# A nanobody against a stress-response A/B barrel protein

Our target is the stress-response A/B barrel domain-containing protein from Lentisphaera.

Target sequence: MKKLLFLCVVLLFVSCQSNRQPDPRIVHVVLTWLNEPTNEKHRNMVIKASEEFLKIPGVLDVGVGIPLMSDRDIVDDSFDVGIFLTFKTEEDLQAYIDHPDHQATVKLILKPLVKKIKVYDIVDL

Starting nanobody, numbered sequentially along the chain: EVQLVESGGGVVQPGGSLRLSCVASRITSSDYIMAWYRQTPGNQRDWLATIFRIGMKLYADSVKGRFTVSRDNAKNTVYLQMNSLRPEDTALYYCRDEEDDYWGQGTLVTVSS

Here is the predicted structure of the unmutated complex.
């Protein structure tokens, strides 16, 4: 009574890649100037509102903070709150721009507190 | 047209807790932007908290860490959990549909001994 155990080893070559986040291809930089630059409550609201953008689908990362002050003339440290968001694709950036919660946050929270913004969209090659 | 009904107000001692509810009728989807405001006599309404469609939440500094906004989409209800209540939290509390400018009638919260 012979039971032939045939072990077919199918070598599944799974590429050994490092476990890392998707490489972002789009960096969305927003510099903001507050209506009342010395009002810490307003500054904190802009920071907290911006941190919540991480919850919007397609946003890979959010960084938000204040300028690093510098004596170097080339450094523009005149803004009050700096924000960056990262995205995999330009389509993901556009979906963020069009997202109802993003638009509502801009209208209800940011626009009343911010007198000026500058936006830089960067493709990370 | 959205109708908003607040409830859960009452009298509580300092340091106590209350949970307010805002039931929204005629919501055609589970995603809407709702806020809580409060008003004392002779004053403008003060914004307290907003809950956004996907669950983003923002708070006024005066209530941060003490108040929590949340939503139960199955019940079309937004909640305001109020902890560590102080006498200065005594007010008429409103919910508002931020996009369509609908207000509820308000629910009274009194914090006193």
């Amino acid at each position: 009574m012979k039971k032939l155990l045939f072990l077919c080893v199918v070598l599944l070559f799974v590429s050994c890649q490092s476990n890392r986040q998707p490489d972002p291809r789009i960096v969305h930089v927003v510099l903001t100037w507050l209506n009342e630059p010395t009002n810490e409550k307003h500054r904190n609201m802009v920071i907290k509102a911006s941190e919540e953008f991480l919850k919007i689908p397609g946003v890979l990362d959010v960084g938000v903070g204040i300028p690093l002050m510098s004596d170097r003339d080339i450094v523009d440290d005149s803004f009050d709150v700096g924000i960056f968001l990262t995205f995999k694709t330009e389509e993901d950036l556009q979906a963020y721009i069009d997202h109802p919660d993003h638009q509502a946050t801009v209208k209800l929270i940011l626009k009343p507190l911010v007198k000026k913004i500058k936006v830089y969209d960067i493709v990370d090659l | 047209e959205v109708q908003l009904v607040e409830s859960g107000g009452g009298v509580v001692q300092p340091g106590g807790s209350l949970r307010l509810s805002c039931v929204a009728s005629r919501i055609t989807s589970s995603d809407y932007i709702m806020a809580w405001y409060r008003q004392t006599p002779g004053n403008q309404r003060d914004w307290l908290a907003t809950i956004f469609r996907i669950g983003m939440k923002l708070y006024a500094d005066s209530v941060k860490g003490r108040f929590t906004v949340s939503r139960d989409n199955a019940k079309n209800t937004v909640y305001l959990q109020m902890n560590s209540l102080r006498p200065e939290d005594t007010a008429l509390y409103y919910c508002r549909d931020e996009e369509d400018d609908y207000w509820g009638q308000g629910t009274l919260v009194t914090v006193s001994s």

All structures here are computer-generated, and the effects on binding are predicted from them rather than measured.

## CDR2 and its CDR1 neighbours

We begin with the binder edits I33->H, F52->L, R53->W and Y59->L, and predicted affinity falls. Beforehand, binder F52 rests against target D101, A104 and T105, while R53 makes a backbone hydrogen bond to that same aspartate. Afterwards there is no reliable pose, so we cannot tell which edit is responsible.

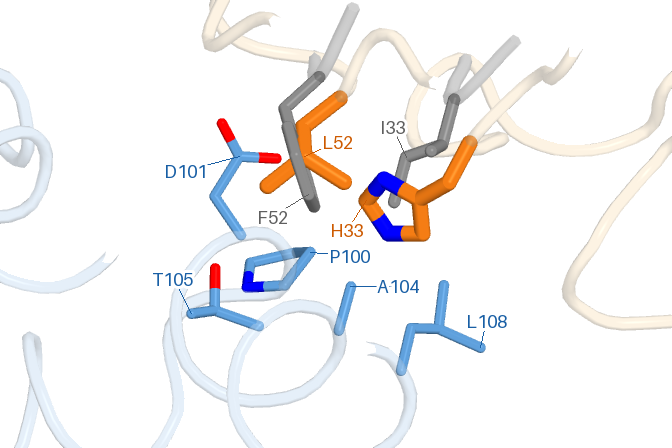
F52->L and I33->H near target D101, A104 and T105, with old side chains gray, new ones orange and target residues blue. The close-ups each come from a single predicted structure, whose polar contacts are dashed; the text counts only contacts that most of the models share.

Back on the starting design, F52->N, R53->W, M56->F and L58->F give a predicted loss. Binder M56 originally lies against target E52, F53, K55 and I56, and binder L58 against A49 and I109. Rigid rings may fit these sites poorly, but the variant cannot be placed with confidence.

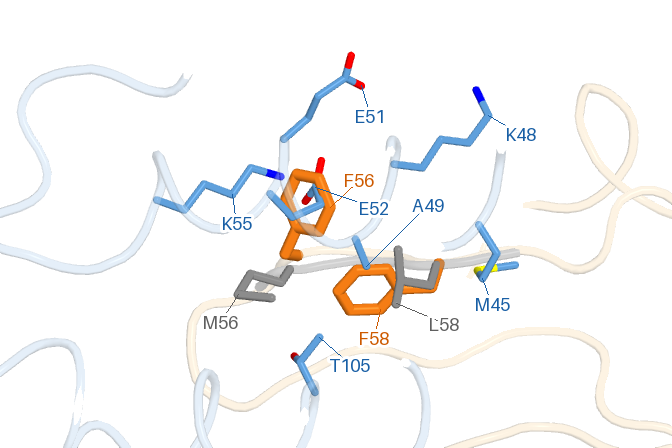
L58->F and M56->F, laid onto the earlier pose, near target A49, E52 and K55.

Now take I33->F alone: it is expected to reduce affinity. The isoleucine only grazes target D101 and A104, yet with phenylalanine no dependable pose emerges. Perhaps there is little room for a ring.

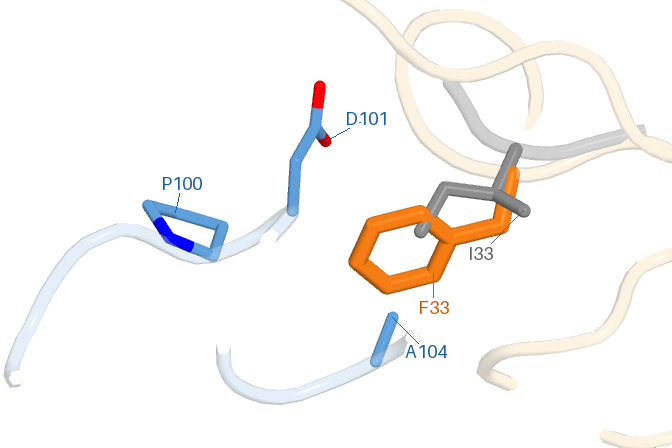
I33->F beside target P100, D101 and A104.

With S29->L, Y32->R, R53->I and I54->T, predicted affinity is about unchanged. Binder positions 29 and 32 make no steady contact either way. T54 adds a hydrogen bond to target D101, but the pose shifts and packing against target M45 and T105 is lost. These effects may cancel, and we keep the starting design.

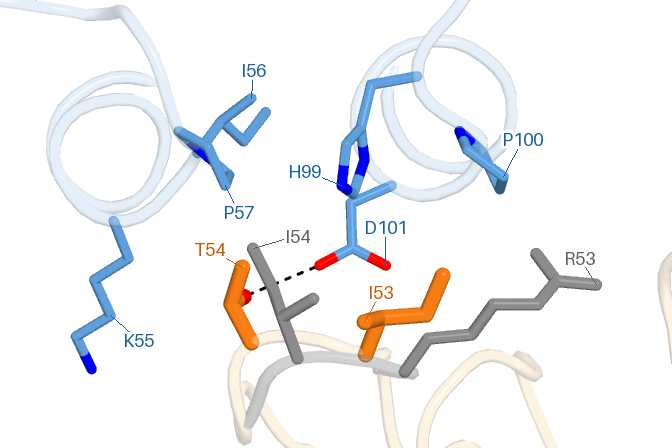
I54->T and R53->I near target K55, H99, P100 and D101.

Next comes M34->I, a large predicted gain. Neither side chain steadily touches the target. Elsewhere, binder R53 gains a salt bridge with target D101 and I54 packs against it, while binder D61 leaves target K41. Position 34 usually points into a nanobody's core, so I read this as a possible change in how the loops are supported. This is now the best design so far.

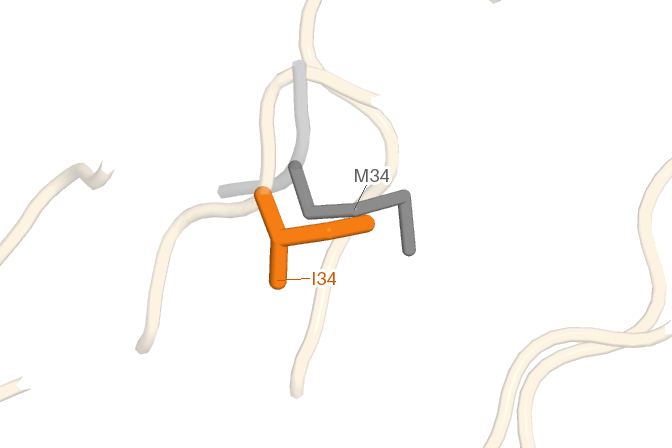
M34->I, with no target residue close enough to draw.

On that background, I33->M, R53->N and L58->I make predicted affinity fall sharply. Asparagine cannot keep R53's salt bridge, and isoleucine branches differently from the leucine that meets target M45, K48, A49 and I109. Without a trustworthy pose, both explanations remain guesses.

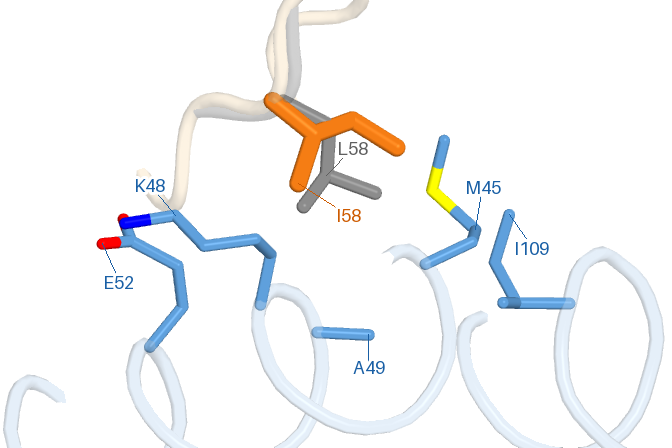
L58->I, laid onto the earlier pose, among target M45, K48, A49 and I109.

What about R53->I, I54->T and K57->L? Predicted affinity rises, and all three are carried forward. Binder I53 gives up the salt bridge but packs against target P100. T54 adds a hydrogen bond to target D101, as suits a hydroxyl beside a carboxylate. The backbone bonds to target D101 and E52 survive. We saw the first two edits in a neutral variant, but both the background and the companion edits differ, so we cannot simply credit L57.

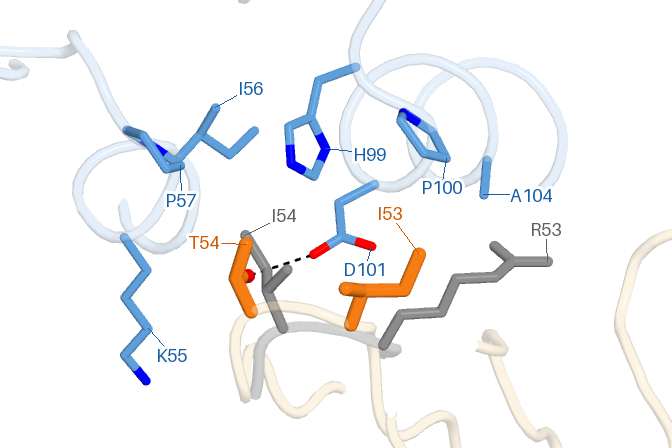
I54->T and R53->I beside target K55, P100 and D101.

## CDR1 and CDR3 around the rim

D31->K brings a predicted gain and joins the best design so far. Neither residue holds a steady contact with the target, so the contacts do not explain this result. Reversing the charge might act at longer range.

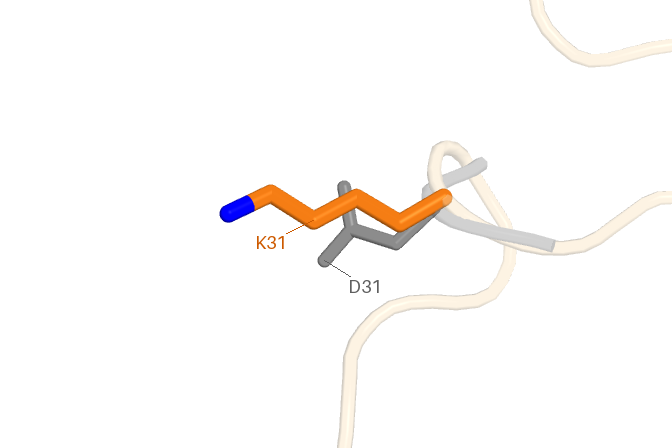
D31->K, with no target residue within drawing range.

Then we try T28->I, S29->L and, at the binder's own position 101, D101->E: a large predicted loss. None of these positions steadily contacts the target before or after. Binder D61 gains a salt bridge with target K41, but W47 loses target M45 and L108, and M56 loses target F53. The cost may therefore be indirect, through poorer hydrophobic packing.

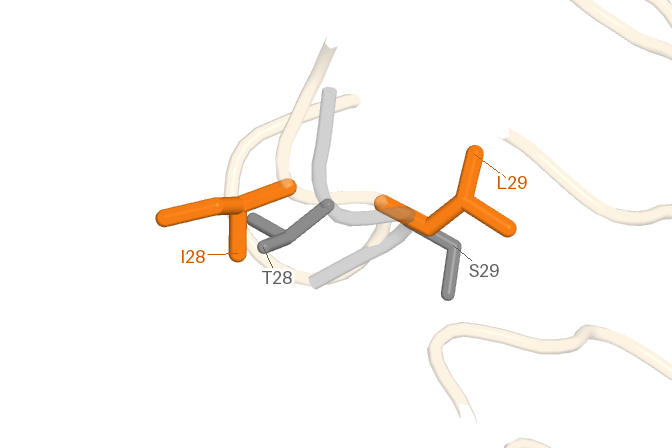
T28->I and S29->L, with no target residue near enough to show.

Together, I33->V, F52->M, L58->F and E99->L are expected to reduce affinity greatly. Some contacts appear, including binder L99 against target P100 and Q103. But binder position 58 loses target K48, W47 loses M45, and M56 loses F53 and K55. The new contacts apparently do not compensate for loosening this side of the interface.

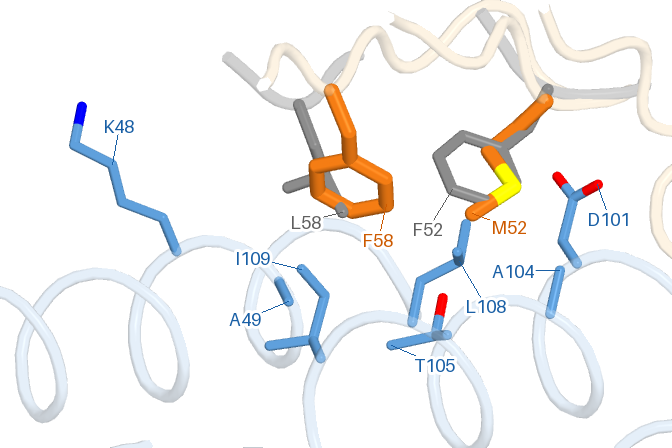
L58->F and F52->M near target K48, A49, D101 and T105.

With Y32->S, F52->Y, E99->L and binder D101->E, predicted affinity rises, and we keep all four. Y52 retains an aromatic ring and adds a hydrogen bond to target T105. L99 packs against target P100, which the glutamate only brushed. Binder E101, longer than aspartate, reaches a salt bridge with target K107, while position 32 still has no steady contact. Notice that both CDR3 edits also appeared in losing variants: a group's outcome does not tell us what each member is worth.

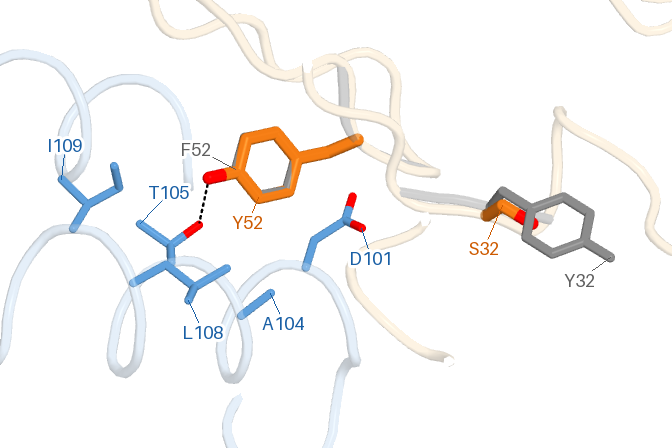
F52->Y and Y32->S, with target D101, A104 and T105.

## CDR2 along the target's helices

G55->A, L58->R, Y59->F and L99->V produce a large predicted loss. Binder L58 had been lying against target K48 and A49, so arginine would bring a positive charge close to a lysine. That is only one candidate, since this variant has no convincing pose.

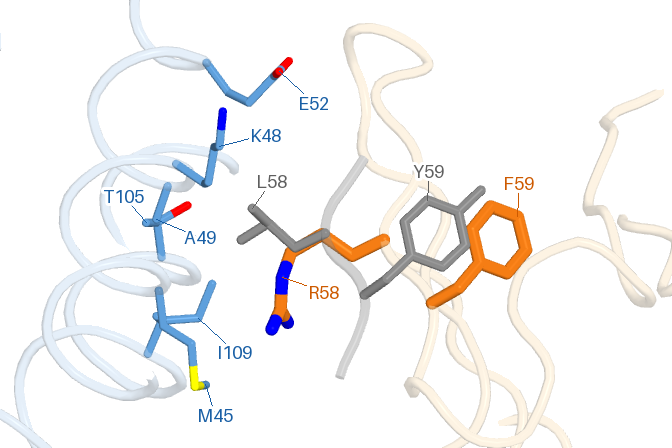
L58->R and Y59->F near target M45, K48 and A49.

Y52->I by itself sends predicted affinity steeply down. The tyrosine packs against target D101 and T105 and hydrogen bonds to the latter. Isoleucine offers neither ring nor hydroxyl, and the pose becomes uncertain. Since phenylalanine served in earlier designs, I suspect the ring matters most.

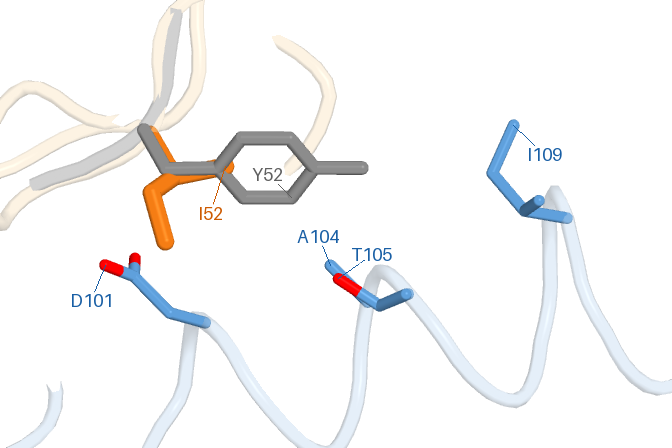
Y52->I, laid onto the earlier pose, beside target D101, A104 and T105.

The single edit L58->D is expected to reduce affinity strongly. You might imagine aspartate pairing with target K48, but no reliable pose is found. Leucine's contacts with target K48 and A49 suggest that this site wants a nonpolar partner for the lysine's carbon chain and the alanine's methyl group.

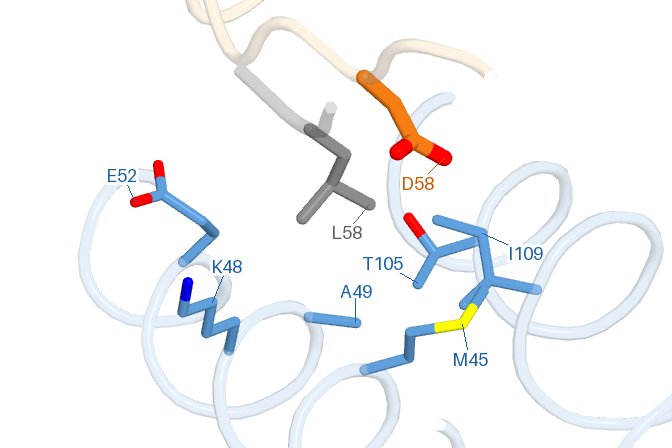
L58->D near target K48, A49 and E52.

For T54->S, L58->W and L99->W, the predicted loss is large. Serine keeps the hydrogen bonds to target D101 but loses packing against it and target I56. Binder W58 reaches target M45 and I109 just as W47 loses them, suggesting that one ring displaces the other. Binder W99 trades target P100 for Q103, and Y52 loses its hydrogen bond to target T105.

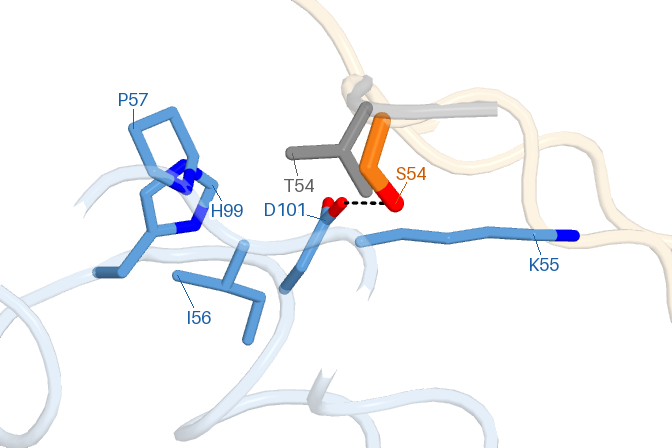
T54->S beside target K55, I56 and D101.

Combine I53->L, G55->K, M56->P and L58->I, and predicted affinity falls a long way. Binder M56 had covered target E52, F53, K55 and I56. Removing a flexible glycine and placing proline next door could reshape CDR2, though we have no credible pose to check.

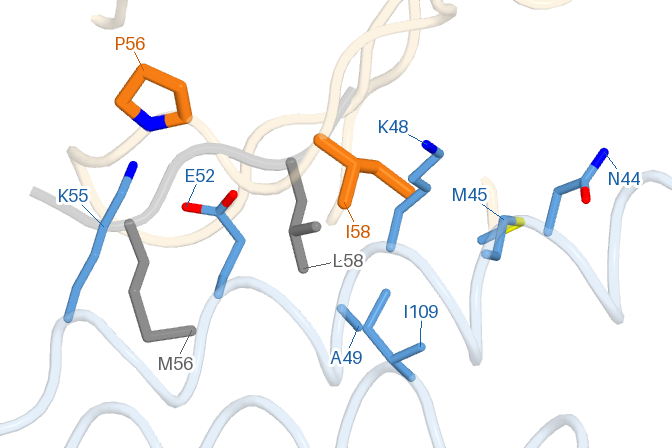
L58->I and M56->P near target K48, A49, E52 and K55.

Y52->E, L58->F and L99->A give a heavy predicted loss. Glutamate would put a negative charge where tyrosine meets target D101, and alanine has less reach toward target P100 than leucine. The pose is unresolved, so the blame cannot be divided.

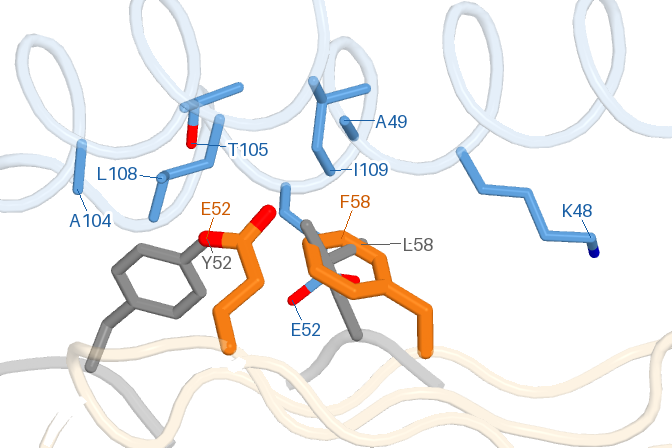
L58->F and Y52->E near target K48, A49, A104 and T105.

## The whole interface

The best design overall carries D31->K, Y32->S, M34->I, F52->Y, R53->I, I54->T, K57->L, E99->L and D101->E, for a large predicted gain over the start, and its interface is modelled with confidence.

Final sequence: EVQLVESGGGVVQPGGSLRLSCVASRITSSKSIIAWYRQTPGNQRDWLATIYITGMLLYADSVKGRFTVSRDNAKNTVYLQMNSLRPEDTALYYCRDELDEYWGQGTLVTVSS

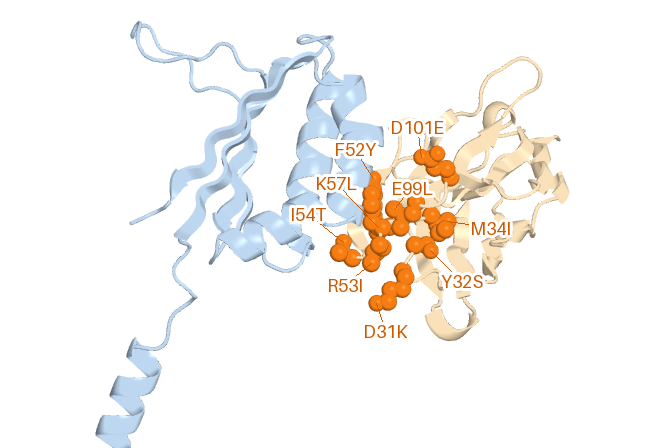
The final complex, with the target pale blue, the binder pale orange and side chains that differ from the start as orange spheres.

So what does this target want? The predictions favor an interface carried by CDR2, with backbone hydrogen bonds from binder positions 53 and 54 to target D101, and from 57 to target E52. They favor an aromatic ring at 52, with tyrosine also bonding to target T105. The best design has nonpolar I53 against target P100, and T54 offering both a hydroxyl and packing. M56 and L58 supply nonpolar contact along the target stretch from K48 to I56, with framework W47 covering target M45 and I109.

At the rim, binder L99 against target P100 and acidic E101 beside target K107 fit the predictions, though neither is tested alone. I34 and K31 each bring a predicted gain on their own without steady target contact, so look beyond the contact surface too.

The predictions argue most directly against phenylalanine at binder position 33, isoleucine at 52 and aspartate at 58. More broadly, every variant that replaces I33, M56 or L58, or removes the ring at 52, shows a predicted loss, although most of those edits come in groups.